# A minibinder against a bacterial effector-binding domain

The starting design is an 88-residue minibinder that rests its strands and loops against an effector-binding domain-containing protein from the Terrabacteria group. All structures and binding effects described here come from computation, with no experimental measurement behind them.

Target: MPNEPQIQERAARPYAAIPIEAPMREWGRVNALVPEVFGWLAEQGVPPAGPLFYRYRVAGDMDRPFRLEVGVPTPAPVTGDGRVIAGTIPAGRYATLLHQGHPDKLFGSITALLRWADERGLKWRNTREGDQEVWGGCFEYYLTDPAEEPDMDNWSIELAYLLA

Starting binder: GRPKLRSLDVLDIKLSKRRALAVAFYLEEYEDGRLILRVDIYLAHIGQYGRLVPEYPPIEQLFIPVRAEEIEEAIERVKEAVREAVRQ

The binder's first strand runs along the target's helical surface from G28 to E43. Its fourth strand places R51 among target M24, W27, Y56, E140 and Y142, while nearby binder residues meet the target's H102–F107 segment, M152 and W155.

## The fourth and first strands

Trial 1 makes R51M. The binder's arginine lies against target M24 and W27, hydrogen-bonds to target Y56 and Y142, and forms a salt bridge with E140. Predicted binding is weaker with the mutation. Methionine keeps M24 and W27 and reaches F107, but gives up the polar bonds, which probably explains the loss.

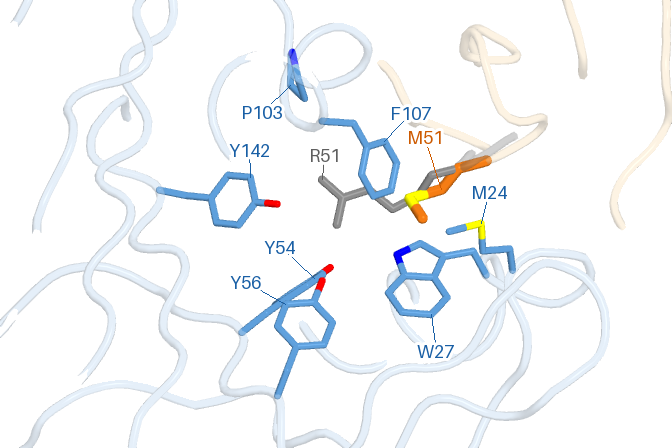
R51M near target M24, W27 and Y142, with the old side chain gray, the new one orange and target residues blue. Throughout, dashed lines are the polar contacts of just the one model drawn; the text counts only contacts that most of the models share.

Trial 2 combines R51G at the same site with E55A, where the binder's glutamate touches target M152. The pair ranks far worse. G51 only grazes M24, and A55 hardly reaches M152. Emptying the arginine's site is a plausible cause, though the two effects cannot be separated.

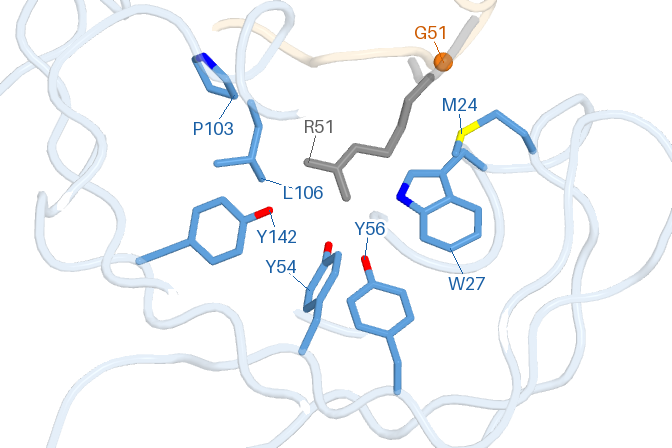
R51G beside target M24, W27 and Y142.

Trial 3 introduces S7R and P54S. Binder S7 makes a backbone hydrogen bond to target E36, and P54 rests on target N31. The calculation strongly disfavors this variant. R7 touches A32 and bonds to the backbone of target R29, but sits near that residue's positive charge. S54 makes only faint contact, and binder Y56 leaves target W155. Both repulsion and lost packing may contribute.

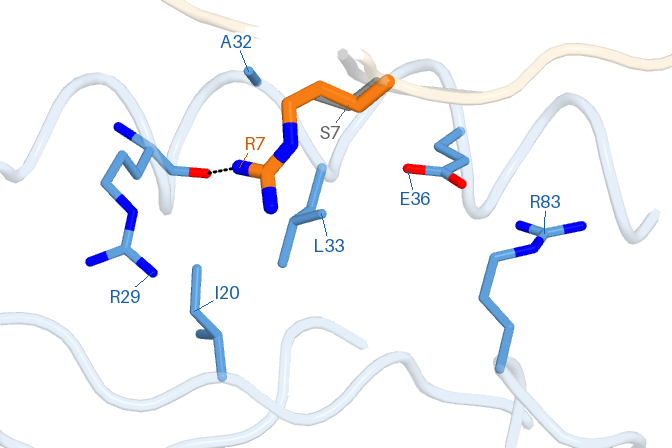
S7R among target R29, A32 and E36.

Trial 4 again replaces the arginine's polar network through R51M, adding L52I where the binder's backbone bonds to target N31. The ranking is about level with the starting design, which stays in place. M51 touches M24 and W27, while I52 has no lasting contact. Binder S7 gains A32, but H45 loses D104 and P54 loses N31. These contacts do not explain why L52I seems to offset R51M.

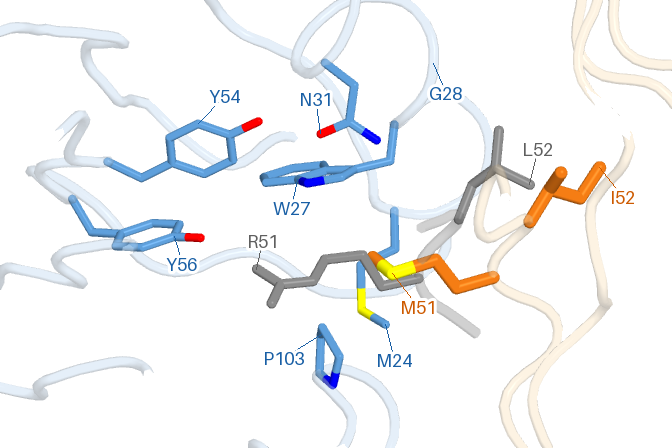
R51M and L52I near target M24, W27 and N31.

In trial 5, R6Q replaces a binder arginine that lies against target R83 despite their like charges. Predicted binding is much weaker. The binder shifts, Q6 meets target P2, and binder R2 loses A42. Relieving an apparent repulsion does not help here, perhaps because the arginine helps position the strand.

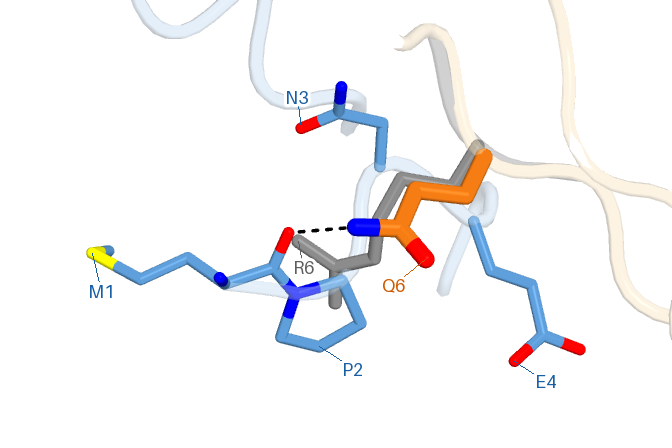
R6Q near target M1, P2 and N3, with the old binder laid onto the new pose.

Trial 6, R51E, reverses the charge of the binder residue paired with target E140. It is predicted to be severely damaging, and the calculation finds no reliable placement for the binder. A carboxylate would probably repel E140 and suit the hydrophobic surroundings poorly.

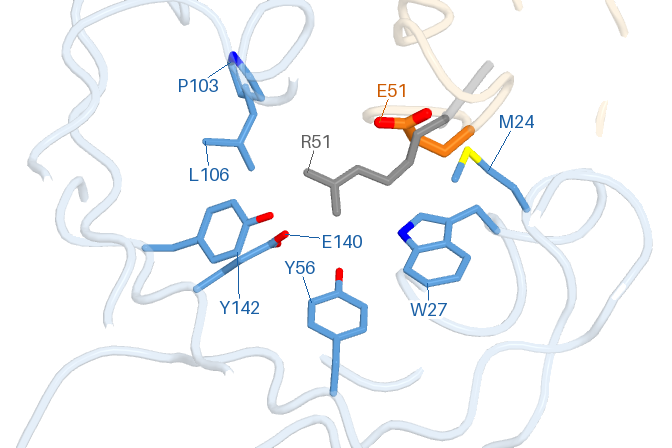
R51E, overlaid on the earlier pose, near target W27, E140 and Y142.

Trial 7 pairs G50A with R51H. Binder G50 only brushes target M24 and M62, next to the arginine's network. This combination ranks far worse. A50 now rests on M62 and binder V53 gains H102, but H51 retains only M24. Histidine may be too short for the site, although the alanine could share responsibility.

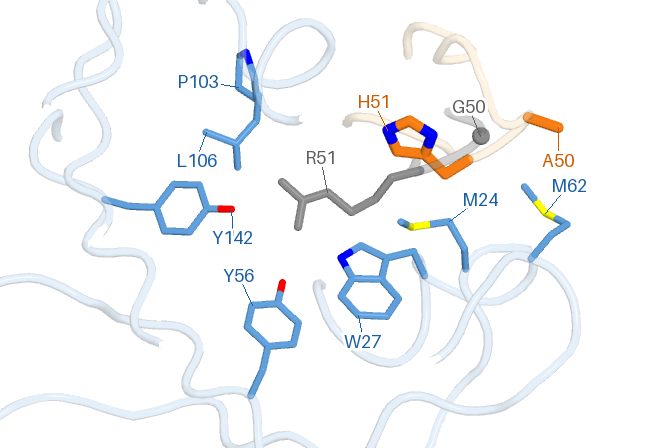
G50A and R51H near target M24, W27 and M62.

## The A32 helix and the D104 edge

Trial 8 makes S7A and Q48E. The binder's serine has its backbone bond to target E36, and the glutamine scarcely touches target D104. Predicted binding is stronger, so both mutations enter the best design so far. A7 keeps the bond and adds contact with A32, while E48 remains marginal. A methyl group plausibly suits this nonpolar patch, but neither mutation is tested alone.

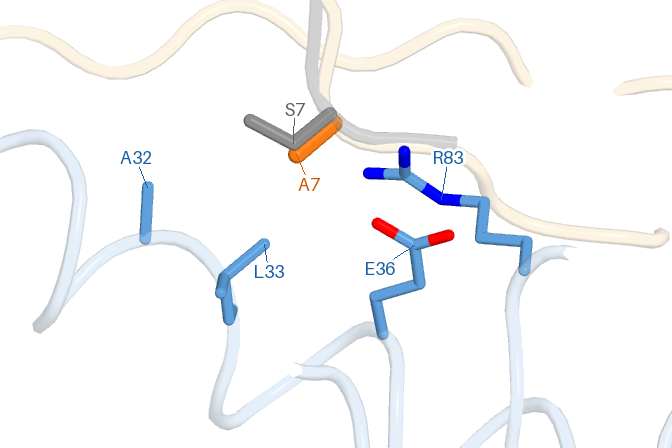
S7A beside target A32, L33 and E36.

Trial 9 enlarges that alanine, which touches target A32 and bonds to E36, with A7M. The change is predicted to be tolerated without gain, and alanine stays. Methionine preserves both interactions and extends to L33, suggesting that there is room here but little reward for filling it.

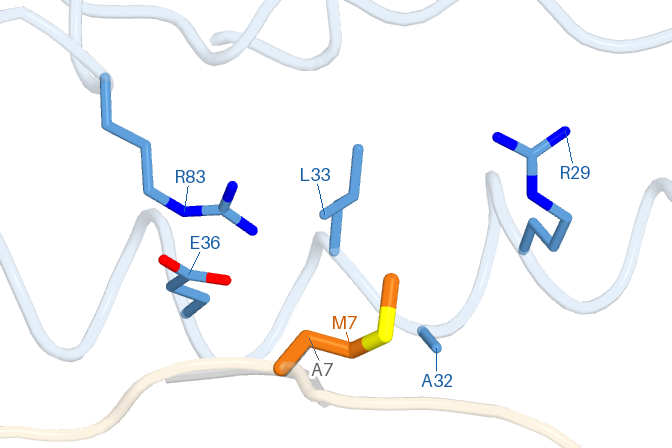
A7M beside target A32, L33 and E36.

Trial 10 makes D12E, lengthening a binder aspartate that just skims target G28. The variant ranks far worse and has no dependable modelled pose. So slight an original contact does not explain this sensitivity.

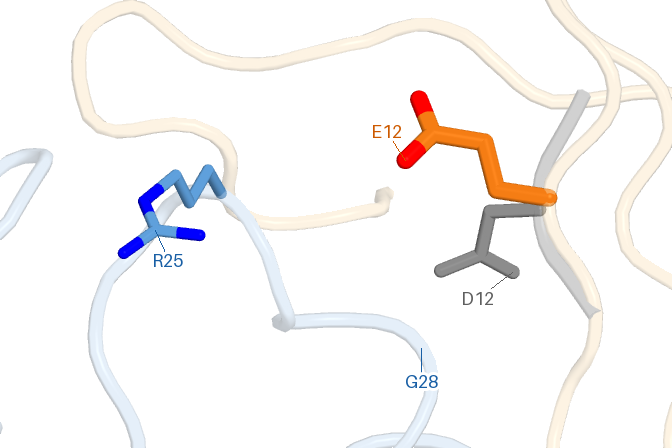
D12E, overlaid on the earlier pose, near target R25 and G28.

Trial 11 applies Y49Q to a binder loop tyrosine lying against target M24 and F107. Predicted binding is essentially unchanged, and the tyrosine is retained. Glutamine reaches both partners, so an aromatic ring appears unnecessary.

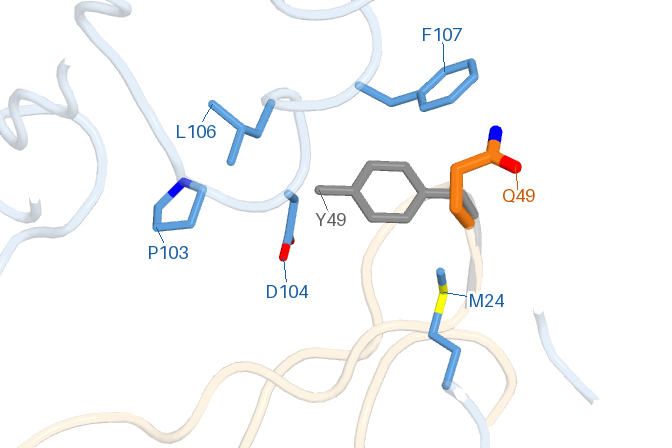
Y49Q near target M24 and F107.

In trial 12, G47M adds a side chain where the binder's third strand has only a glancing contact with target D104. The mutation is predicted to boost binding and joins the best design so far. Methionine covers H102, P103 and D104. Binder H45 gains M152, and E48 forms a backbone hydrogen bond to D104 despite their like charges. The added coverage apparently outweighs the contacts that binder V53, E55 and Y56 lose with P103, M152 and W155, respectively.

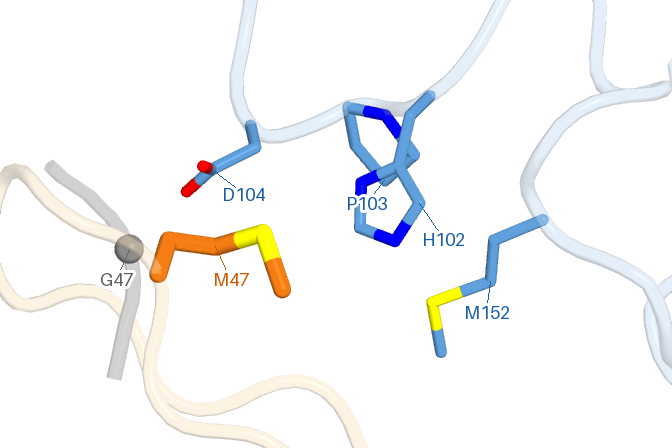
G47M against target H102, P103 and D104.

## The W27 site and neighboring loops

Trial 13 tests R51H alone, replacing the binder arginine that bonds to target Y56, Y142 and E140. It is predicted to diminish binding sharply. Histidine touches M24 and W27 but makes none of those bonds, and binder Y49 loses its hold on P103 and D104. A short, rigid ring seems unable to stand in for the long side chain.

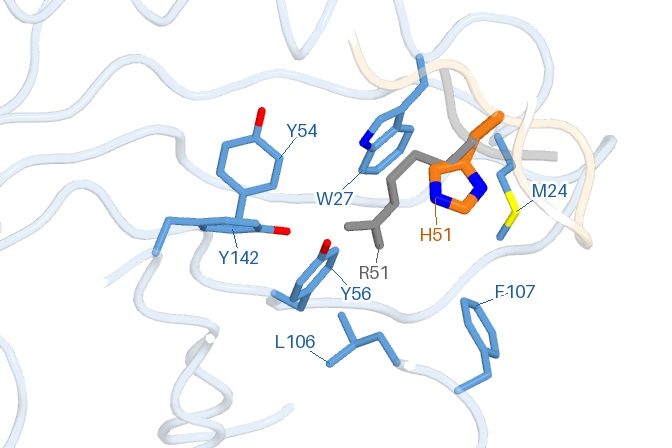
R51H among target M24, W27, Y56 and Y142.

Trial 14 makes Y49D and Y56E in the binder. Y49 by now touches target M24, D104 and F107 and bonds to the P103 backbone, while Y56 rests on target P146. The pair ranks about the same and is not carried forward. D49 keeps M24 and F107, and E56 keeps P146. Binder R51 loses its Y142 bond, but D12 bonds to the G28 backbone, H45 gains H102, and M47 trades H102 for L106. These gains and losses may cancel.

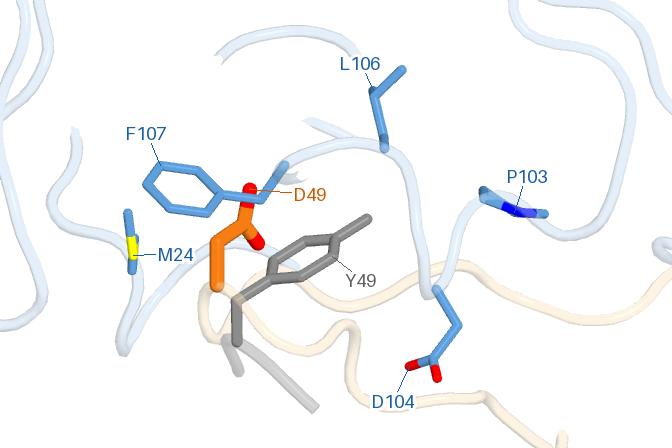
Y49D near target M24, P103 and F107.

## Contacts across the binder's strands

Trial 15 combines K4R and Y26F. Binder K4 touches target E43, while Y26 lies on A32 and P35 and hydrogen-bonds to the A32 backbone. The variant is heavily disfavored by the calculation, with no trustworthy pose. Phenylalanine lacks the hydroxyl for that bond, a possible cause, but the bulkier arginine may also matter.

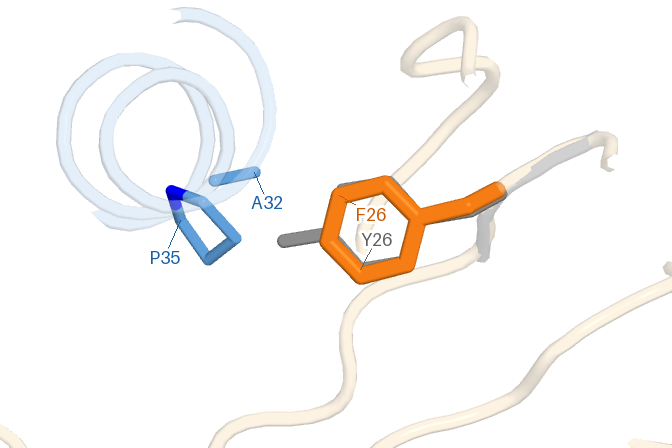
Y26F, overlaid on the earlier pose, beside target A32 and P35.

Trial 16 introduces M47S and V53S. The binder's methionine covers target H102 through D104, and its valine touches M152 and W155. Predicted binding holds about steady, leaving the best design so far unchanged. S47 touches D104 and S53 hydrogen-bonds to it, while binder E48 loses both its bond and its charge conflict there. Binder H45, E55 and Y56 regain H102, M152 and W155, respectively. Together these changes may compensate for the lost hydrophobic bulk.

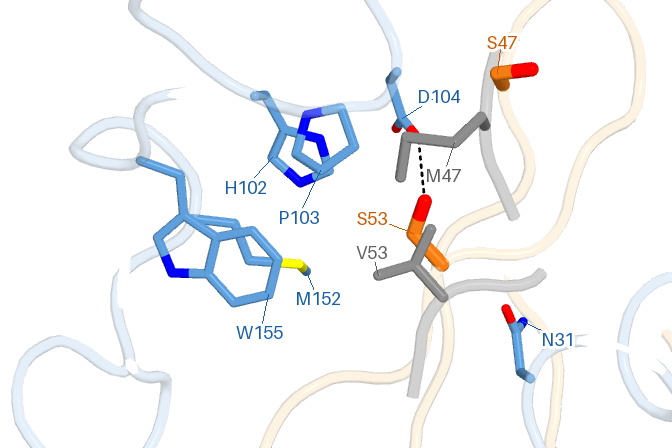
M47S and V53S near target H102, D104, M152 and W155.

Trial 17 repeats R51E in the current background, where the arginine still pairs with target E140. Once more it ranks far worse, and the binder cannot be placed with confidence. The mutations accumulated elsewhere apparently do not make up for facing one acid with another.

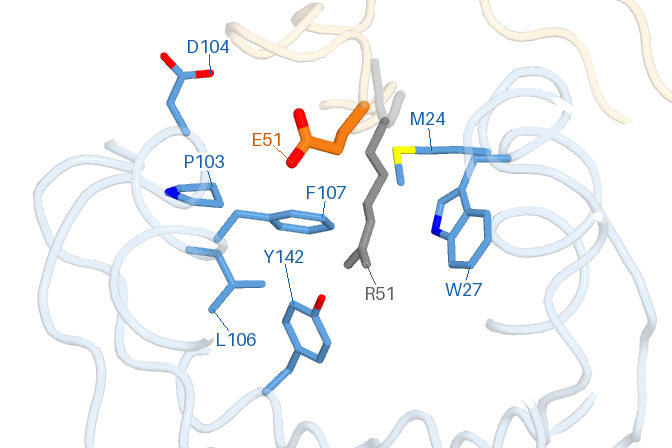
R51E, overlaid on the earlier pose, near target W27, E140 and Y142.

Trial 18 makes R6F at the binder's contact with target R83. Predicted binding is far weaker, and no convincing pose emerges. Phenylalanine, like glutamine, removes the like-charge pairing yet fares poorly. Arginine's shape or stacking may matter, though the contacts leave the reason open.

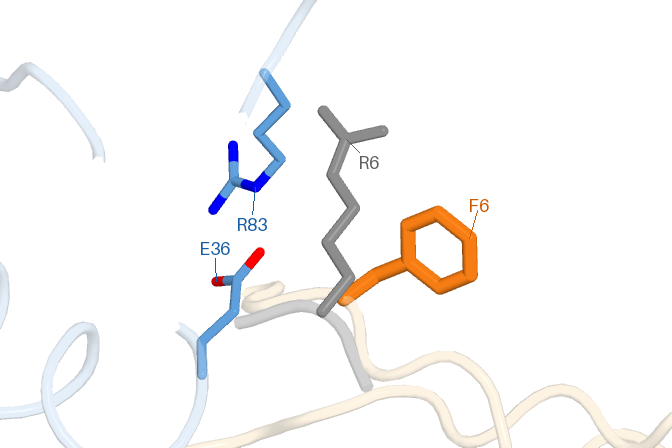
R6F, overlaid on the earlier pose, near target E36 and R83.

## What the target wants from a binder

The best design overall comes from trial 12 and carries S7A, G47M and Q48E. It ranks far better than the start, and its predicted interface is confident, including a salt bridge from binder R18 to target D104.

Final binder: GRPKLRALDVLDIKLSKRRALAVAFYLEEYEDGRLILRVDIYLAHIMEYGRLVPEYPPIEQLFIPVRAEEIEEAIERVKEAVREAVRQ

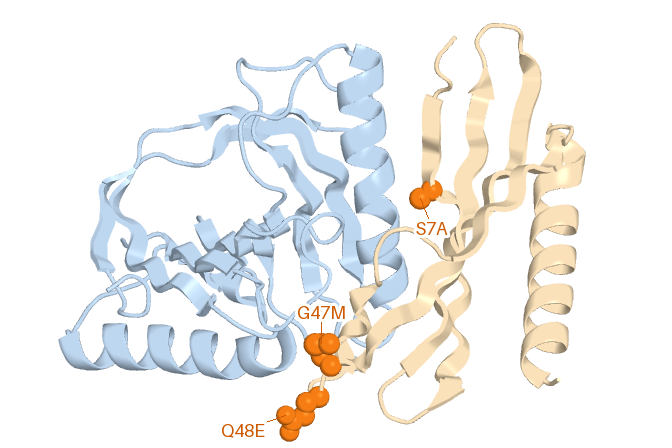
The final complex, with the target pale blue, the binder pale orange and side chains that differ from the start as orange spheres.

The predictions favor arginine at binder position 51, where it combines packing against target M24 and W27 with polar bonds to target Y56, Y142 and E140. Methionine keeps pace only alongside L52I. Along the target's helical surface, they favor a nonpolar residue at binder position 7, with alanine sufficient in the presence of E48. At position 47, methionine beats glycine in covering target H102–D104, although serines at 47 and 53 do about as well. Binder position 49 is permissive, and position 56 accepts glutamate together with D49.

The predictions also favor keeping binder R6 and D12 and, less certainly, K4 and Y26. Glutamate and histidine at position 51 are best avoided, as are the pairs R51G with E55A and S7R with P54S.